Designing a nanobody against a PadR family regulator

An aspartate in a surface loop, close to the end of a helix, marks the site considered here. It belongs to our target, a PadR family transcriptional regulator from Pseudomonadota, and the binder is a nanobody. However plausible they seem, all the structures and binding effects here are computed, not measured.

The target sequence: MDYSVDADMSPPLIECLGGVETVGDALSLIAACGEHDTDRVLLQASALPPSFFELSTGFAGEFIQKLVNYRLRVAGVFPPDRAYPERFREYLLEARRGPQFRAFVQRPDALVWLGSV

The starting nanobody: QVQLQESGGGLVQAGGSLRLSCAASGRTFSIRRIGWFRQAPGKEREFVATVNWIFGRTVYADFVKGRFTLSRDNAKNMVYLQMNSLKPEDTAVYYCGAALSLNGRYNEENYDYWGQGTQVTVSS

The predicted pose of the binder on its target:
């Protein structure tokens, strides 16, 4: 699991940069949140395995559910210059308004939401 | 929507111990932190210790580090402050506060709900 901490944000930001292989790897992000006294997580699309983008695997649903069960606010950044399966693109449309997990096209917009009250 | 009730205060000799309790009720799932603050006569309310409600990480003010221990029992919606090696300068009204967000530092203005306080008096 590869993540960074932005301690200058309030609360601090945990940004997942890579190394997600299993649904259980959500526990590493949860542990990082506990260690850094934060509930704010950013997921880069490049950090997520192919199975995340194939909804029929159940990976995305289970991975995100583990994070939100710990009351984390989770943003995912999914740039439009990458091809996503059609069902995943449909999922992203609904996720753009999610209260605990929210999908963004650009990182700056995700950071605004993660930094809001 | 969150109510807090302190208990466990009293009179104790210097070097003694007390255990304060903070009972939370109402919309307790909204709580992100529970903290203890204290206020001596004529002084501002000052931070003592806080705990992250979900993860249990604790932070202590420098002046009480090593003497006080904060713990929680989420099943009972309780937070406890074990105060050991008490000194006369620890004499104050102790308040528990609840924060609904992790935004900001451990200052009084970042806690949203407060109990009525419990008096701690340490005699020499």

Numbering runs sequentially along each chain, not by an antibody scheme. In the starting model, that aspartate, target D37, meets binder R33 in CDR1, N52 in CDR2 and Y106 in CDR3. Each variant is made from and compared with the best design so far, called the reference.

1. What happens if we combine R33N, F55L and L102T? Binder R33 forms a salt bridge with target D37, F55 rests against target I30, C33, G34 and Y70, and L102 lies on target P11, T38 and D39. The calculation strongly disfavors this variant. It yields no reliable binding position, perhaps because a charge and some nonpolar surface vanish together, but the blame cannot be divided.

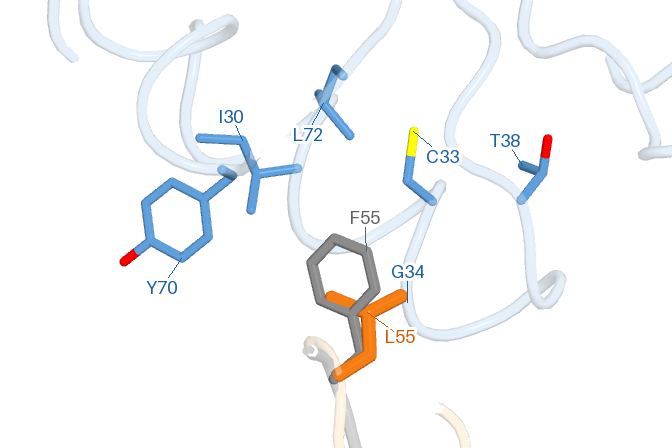
F55L is overlaid on the earlier pose, with the old side chain gray, the new one orange, and target residues including I30, C33, G34 and Y70 blue. These views use one predicted model apiece and draw its polar contacts as dashes; a bond that most other predictions lack is treated as absent in the text.

2. Is there room for G104I, where a CDR3 glycine hydrogen-bonds through its backbone to target S10? The replacement is predicted to be neutral, and the reference stays. Isoleucine finds no lasting partner and binder Y106 loses its bond to target D37, while binder R105 gains a salt bridge there and I54 meets target R71. These changes may roughly cancel.

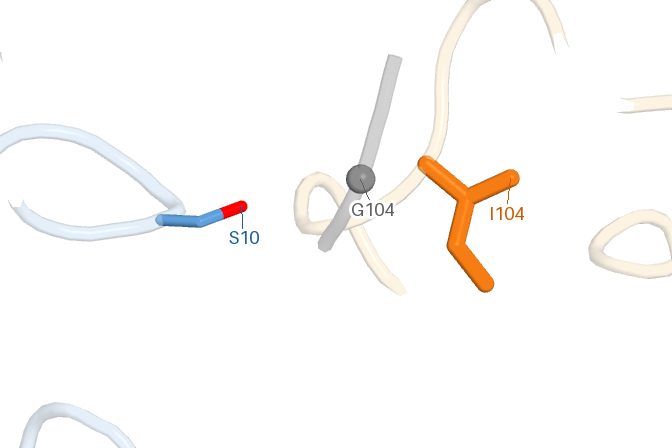
G104I is shown beside target S10.

3. What does one extra methylene do in N103Q, given that the asparagine hydrogen-bonds to target R40? The predicted effect is positive, and this becomes the reference. Glutamine bonds to the backbone of target S10 and G115 and lies against S10, P11 and V117, while binder I54 gains contact with target R71. The longer amide probably reaches partners that the shorter one cannot.

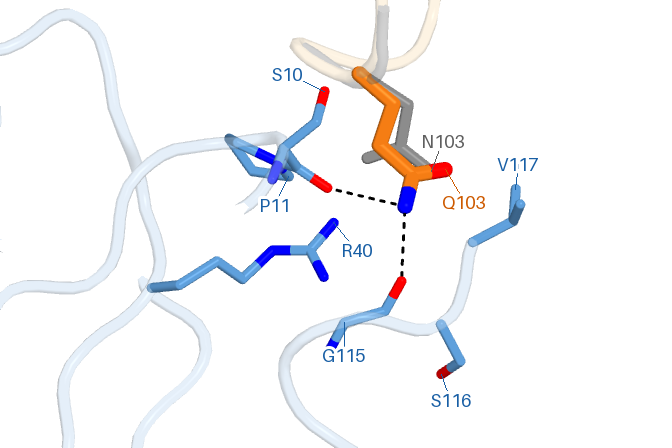
N103Q is shown among target S10, P11, R40, G115 and V117.

4. Does the kind of positive side chain matter in R57K, where the CDR2 arginine now leans on target D37? The predicted effect is neutral, so the replacement is not kept. Lysine hydrogen-bonds to the backbone of target E35, and either cation seems to suit this acidic stretch.

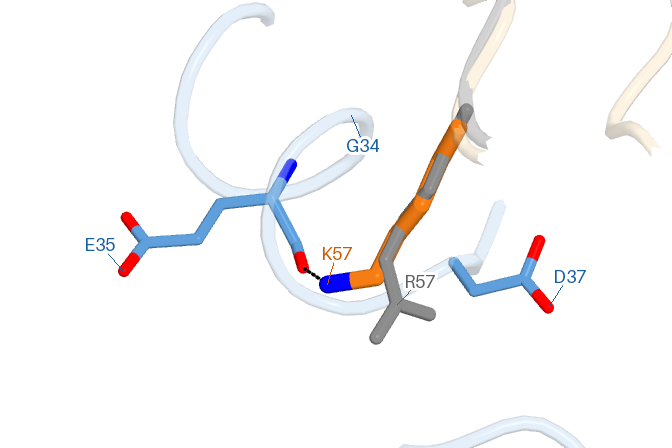
R57K appears with target G34, E35 and D37.

5. What if R57K comes with G104T and Y106G? Binder R57 touches target D37, Y106 hydrogen-bonds to it, and the G104 backbone bonds to target S10. The combination is favored by the calculation, and all three replacements enter the reference. K57 stays against target D37, T104 and G106 hold no steady contacts, and binder R105 now forms a salt bridge with that aspartate. Removing the tyrosine may make way for the arginine, though no single replacement can take the credit.

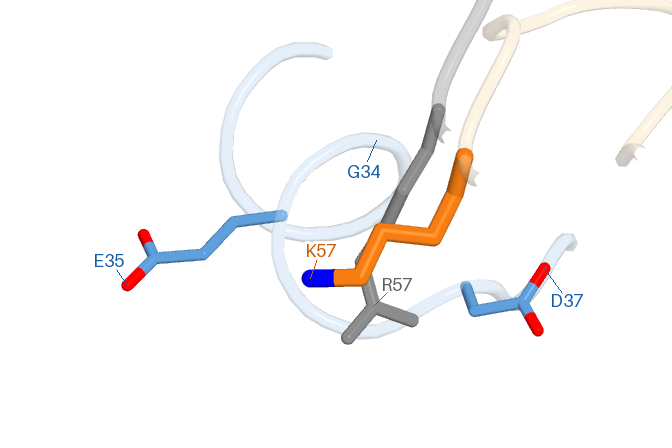
The R57K replacement is drawn near target G34, E35 and D37.

6. How does R32E fare alongside K57R? In CDR1, R32 pairs with target D39 but also sits near the like charge of target R71, while binder K57 touches target D37. The variant is predicted to be strongly deleterious, and no dependable complex emerges. Since arginine and lysine were interchangeable at 57 earlier, suspicion falls on R32E, which would set an acid against target D39.

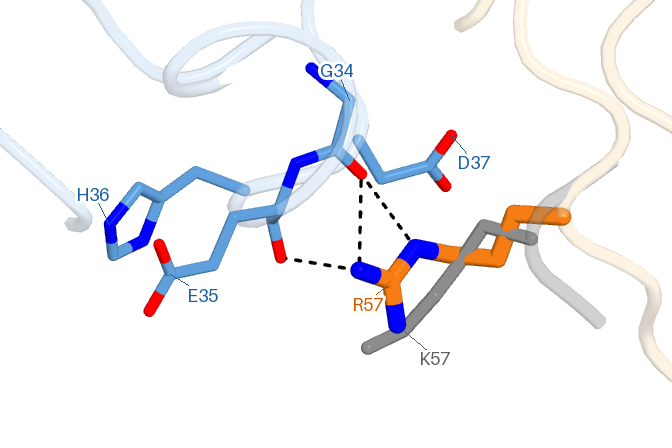
K57R is shown beside target G34, E35, H36 and D37.

7. What follows from R33G alone, which removes the side chain paired with target D37? The predicted effect is large and negative. The nanobody can no longer be placed with confidence. This suggests that the salt bridge is an anchor, although glycine may also loosen the binder's backbone.

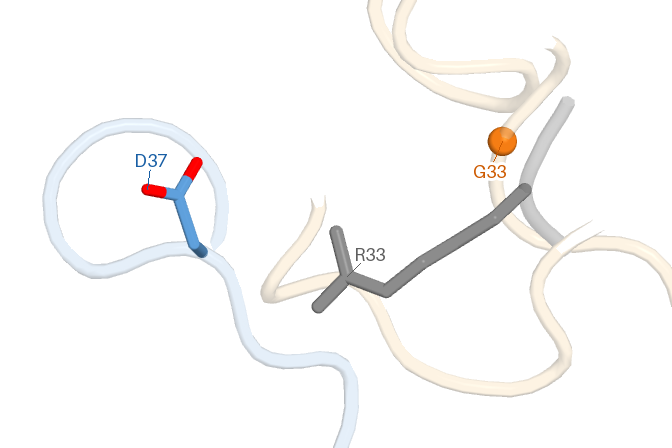
R33G is shown with target D37.

8. What about R32E, F55W and S101L together? Binder R32 pairs with target D39, F55 covers target I30, C33, G34, Y70 and L72, and S101 in CDR3 just grazes target V117. The calculation heavily disfavors the set and leaves its placement uncertain. Charge reversal at 32 is again a suspect, and tryptophan may be too bulky, but neither is tested alone.

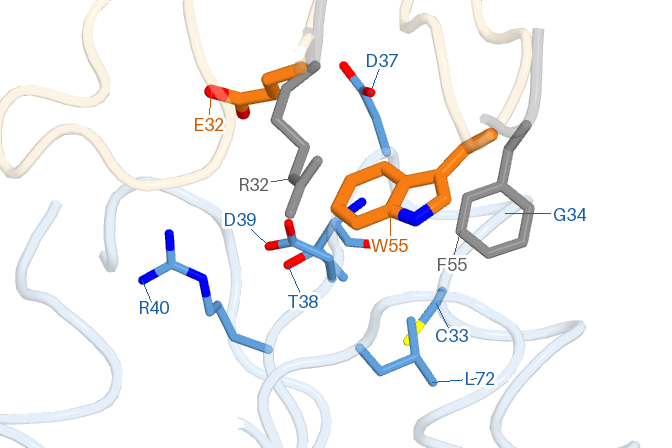
F55W and R32E are overlaid on the earlier pose near target C33, G34, D39 and L72.

9. Suppose charges are redistributed by I31D, N52R and R105N: what then? The binder's I31 backbone bonds to target R71, while N52 hydrogen-bonds to target D37 and R105 forms a salt bridge with it. This is predicted to be highly deleterious. With no trustworthy arrangement to inspect, we can only suggest that arginine at 52 crowds a space suited to a small amide.

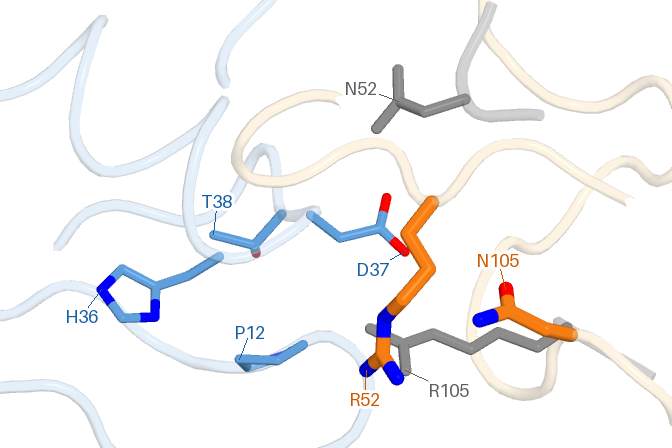
R105N and N52R are overlaid on the earlier pose beside target P12, H36, D37 and T38.

10. How do I31E, R33W and R105Y compare with the reference? Binder I31 bonds through its backbone to target R71, and both arginines pair with target D37. The predicted effect is strongly negative, with no convincing docked structure. Aromatic rings cannot replace those charges, and losing R33 may be explanation enough, as R33G suggests.

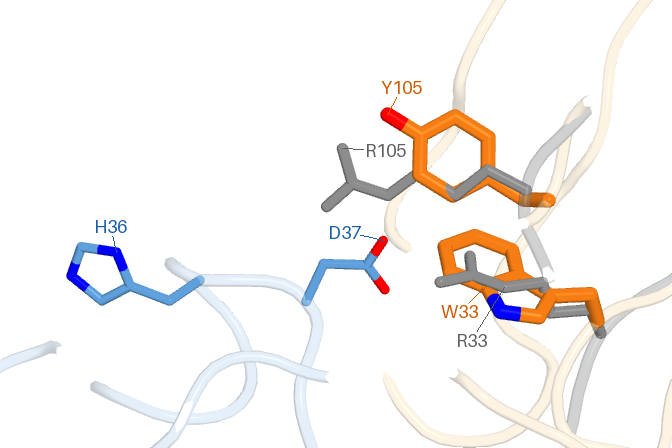
R105Y and R33W are overlaid on the earlier pose next to target H36 and D37.

11. What does a larger nonpolar group do in L102F, where leucine nestles against target P11, T38 and D39? It is strongly disfavored by the calculation. The contacts cannot be assigned reliably, but a flat, rigid ring may fit this spot less well than a branched chain.

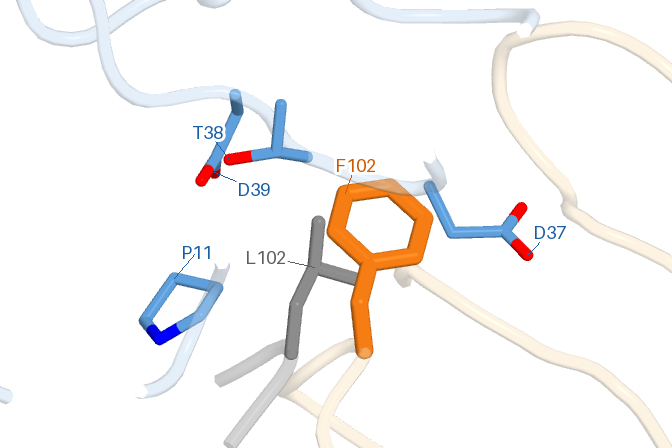
L102F is shown among target P11, D37, T38 and D39.

12. What should we expect from S30D with R105P? In CDR1, S30 only brushes target R71, whereas binder R105 lies against target D37 in a salt bridge. The pair is predicted to be beneficial and joins the reference. Neither new residue holds a steady contact, but binder F29 settles against target R71 and T104 gains hydrogen bonds to target S10, while binder Q103 lets go of target P11 and G115. Proline may reshape CDR3, and aspartate may complement target R71 from a distance, though their contributions are not separated. The R105 salt bridge appears dispensable here.

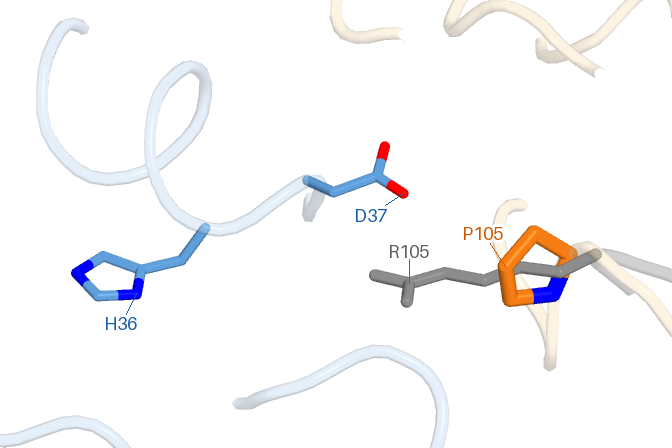
R105P is drawn near target H36 and D37.

13. How do the fairly conservative F55M and T104S behave? Binder F55 spans target I30, C33, G34, Y70 and L72, and T104 hydrogen-bonds to target S10. The predicted effect is negative. Methionine keeps only target I30, G34 and Y70, and serine scarcely reaches target S10, so either loss could be responsible.

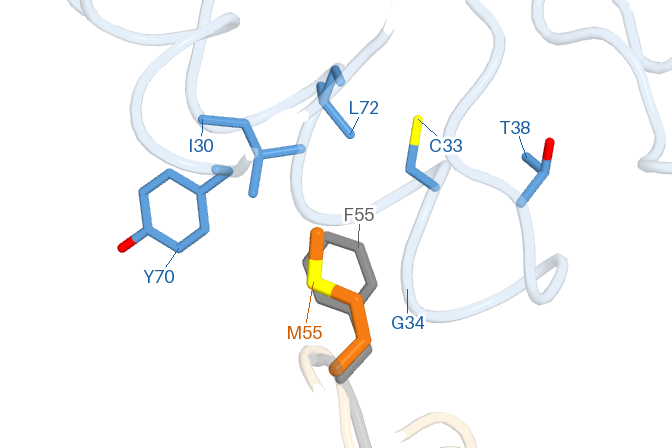
F55M is shown with target I30, C33, G34, Y70 and L72.

14. What does L102F do in the present reference, where leucine still rests on target P11, T38 and D39? Once more it is predicted to be strongly deleterious. The ring touches target D37, T38 and D39 but misses P11. Binder F55 loses target Y70 and L72, and binder R32 trades its packing against target R71 for a bond to that residue's backbone. The larger ring seems to shift the wider interface.

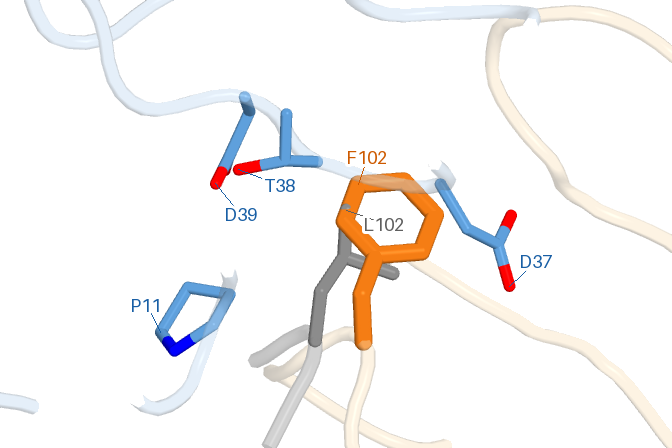
L102F appears beside target P11, D37, T38 and D39.

15. And how does the compact ring of L102P serve in place of that leucine against target P11, T38 and D39? The calculation disfavors it by a wide margin. Proline keeps target P11 and D39 but not T38, and binder F55 loses target I30, Y70 and L72. Shorter reach or a constrained backbone may alter how the nanobody sits.

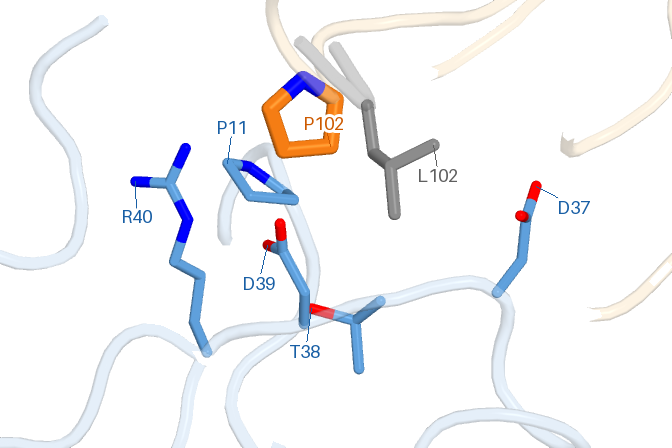
L102P is shown among target P11, T38, D39 and R40.

The best design overall is variant 12, carrying S30D, R57K, N103Q, G104T, R105P and Y106G. The calculation strongly favors it over the start, although its predicted interface is only moderately confident.

Its sequence: QVQLQESGGGLVQAGGSLRLSCAASGRTFDIRRIGWFRQAPGKEREFVATVNWIFGKTVYADFVKGRFTLSRDNAKNMVYLQMNSLKPEDTAVYYCGAALSLQTPGNEENYDYWGQGTQVTVSS

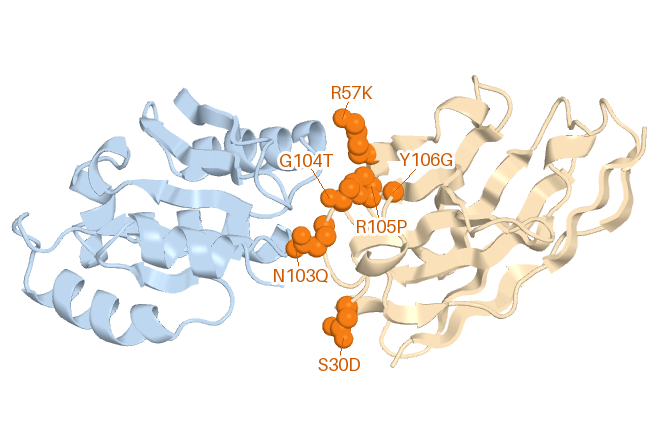
The whole final complex shows the target in pale blue, the binder in pale orange, and side chains that differ from the start as orange spheres.

What, then, does this target want from a binder? The predictions favor arginines at binder positions 32 and 33 facing target D39 and D37, supported by asparagine at 52 and either lysine or arginine at 57. They favor leucine at 102 against target P11, T38 and D39, and phenylalanine at 55 across the patch around target I30 and Y70. The evidence is most direct for R33 and L102, which were replaced singly.

In CDR3, the predictions favor glutamine at 103 reaching target S10, with T104, P105 and G106 supported only as parts of combinations. Binder F29 and I54 add packing against target R71. They argue against removing the charge at 33, putting phenylalanine or proline at 102 and, less directly, placing an acid at 32 or exchanging the ring at 55.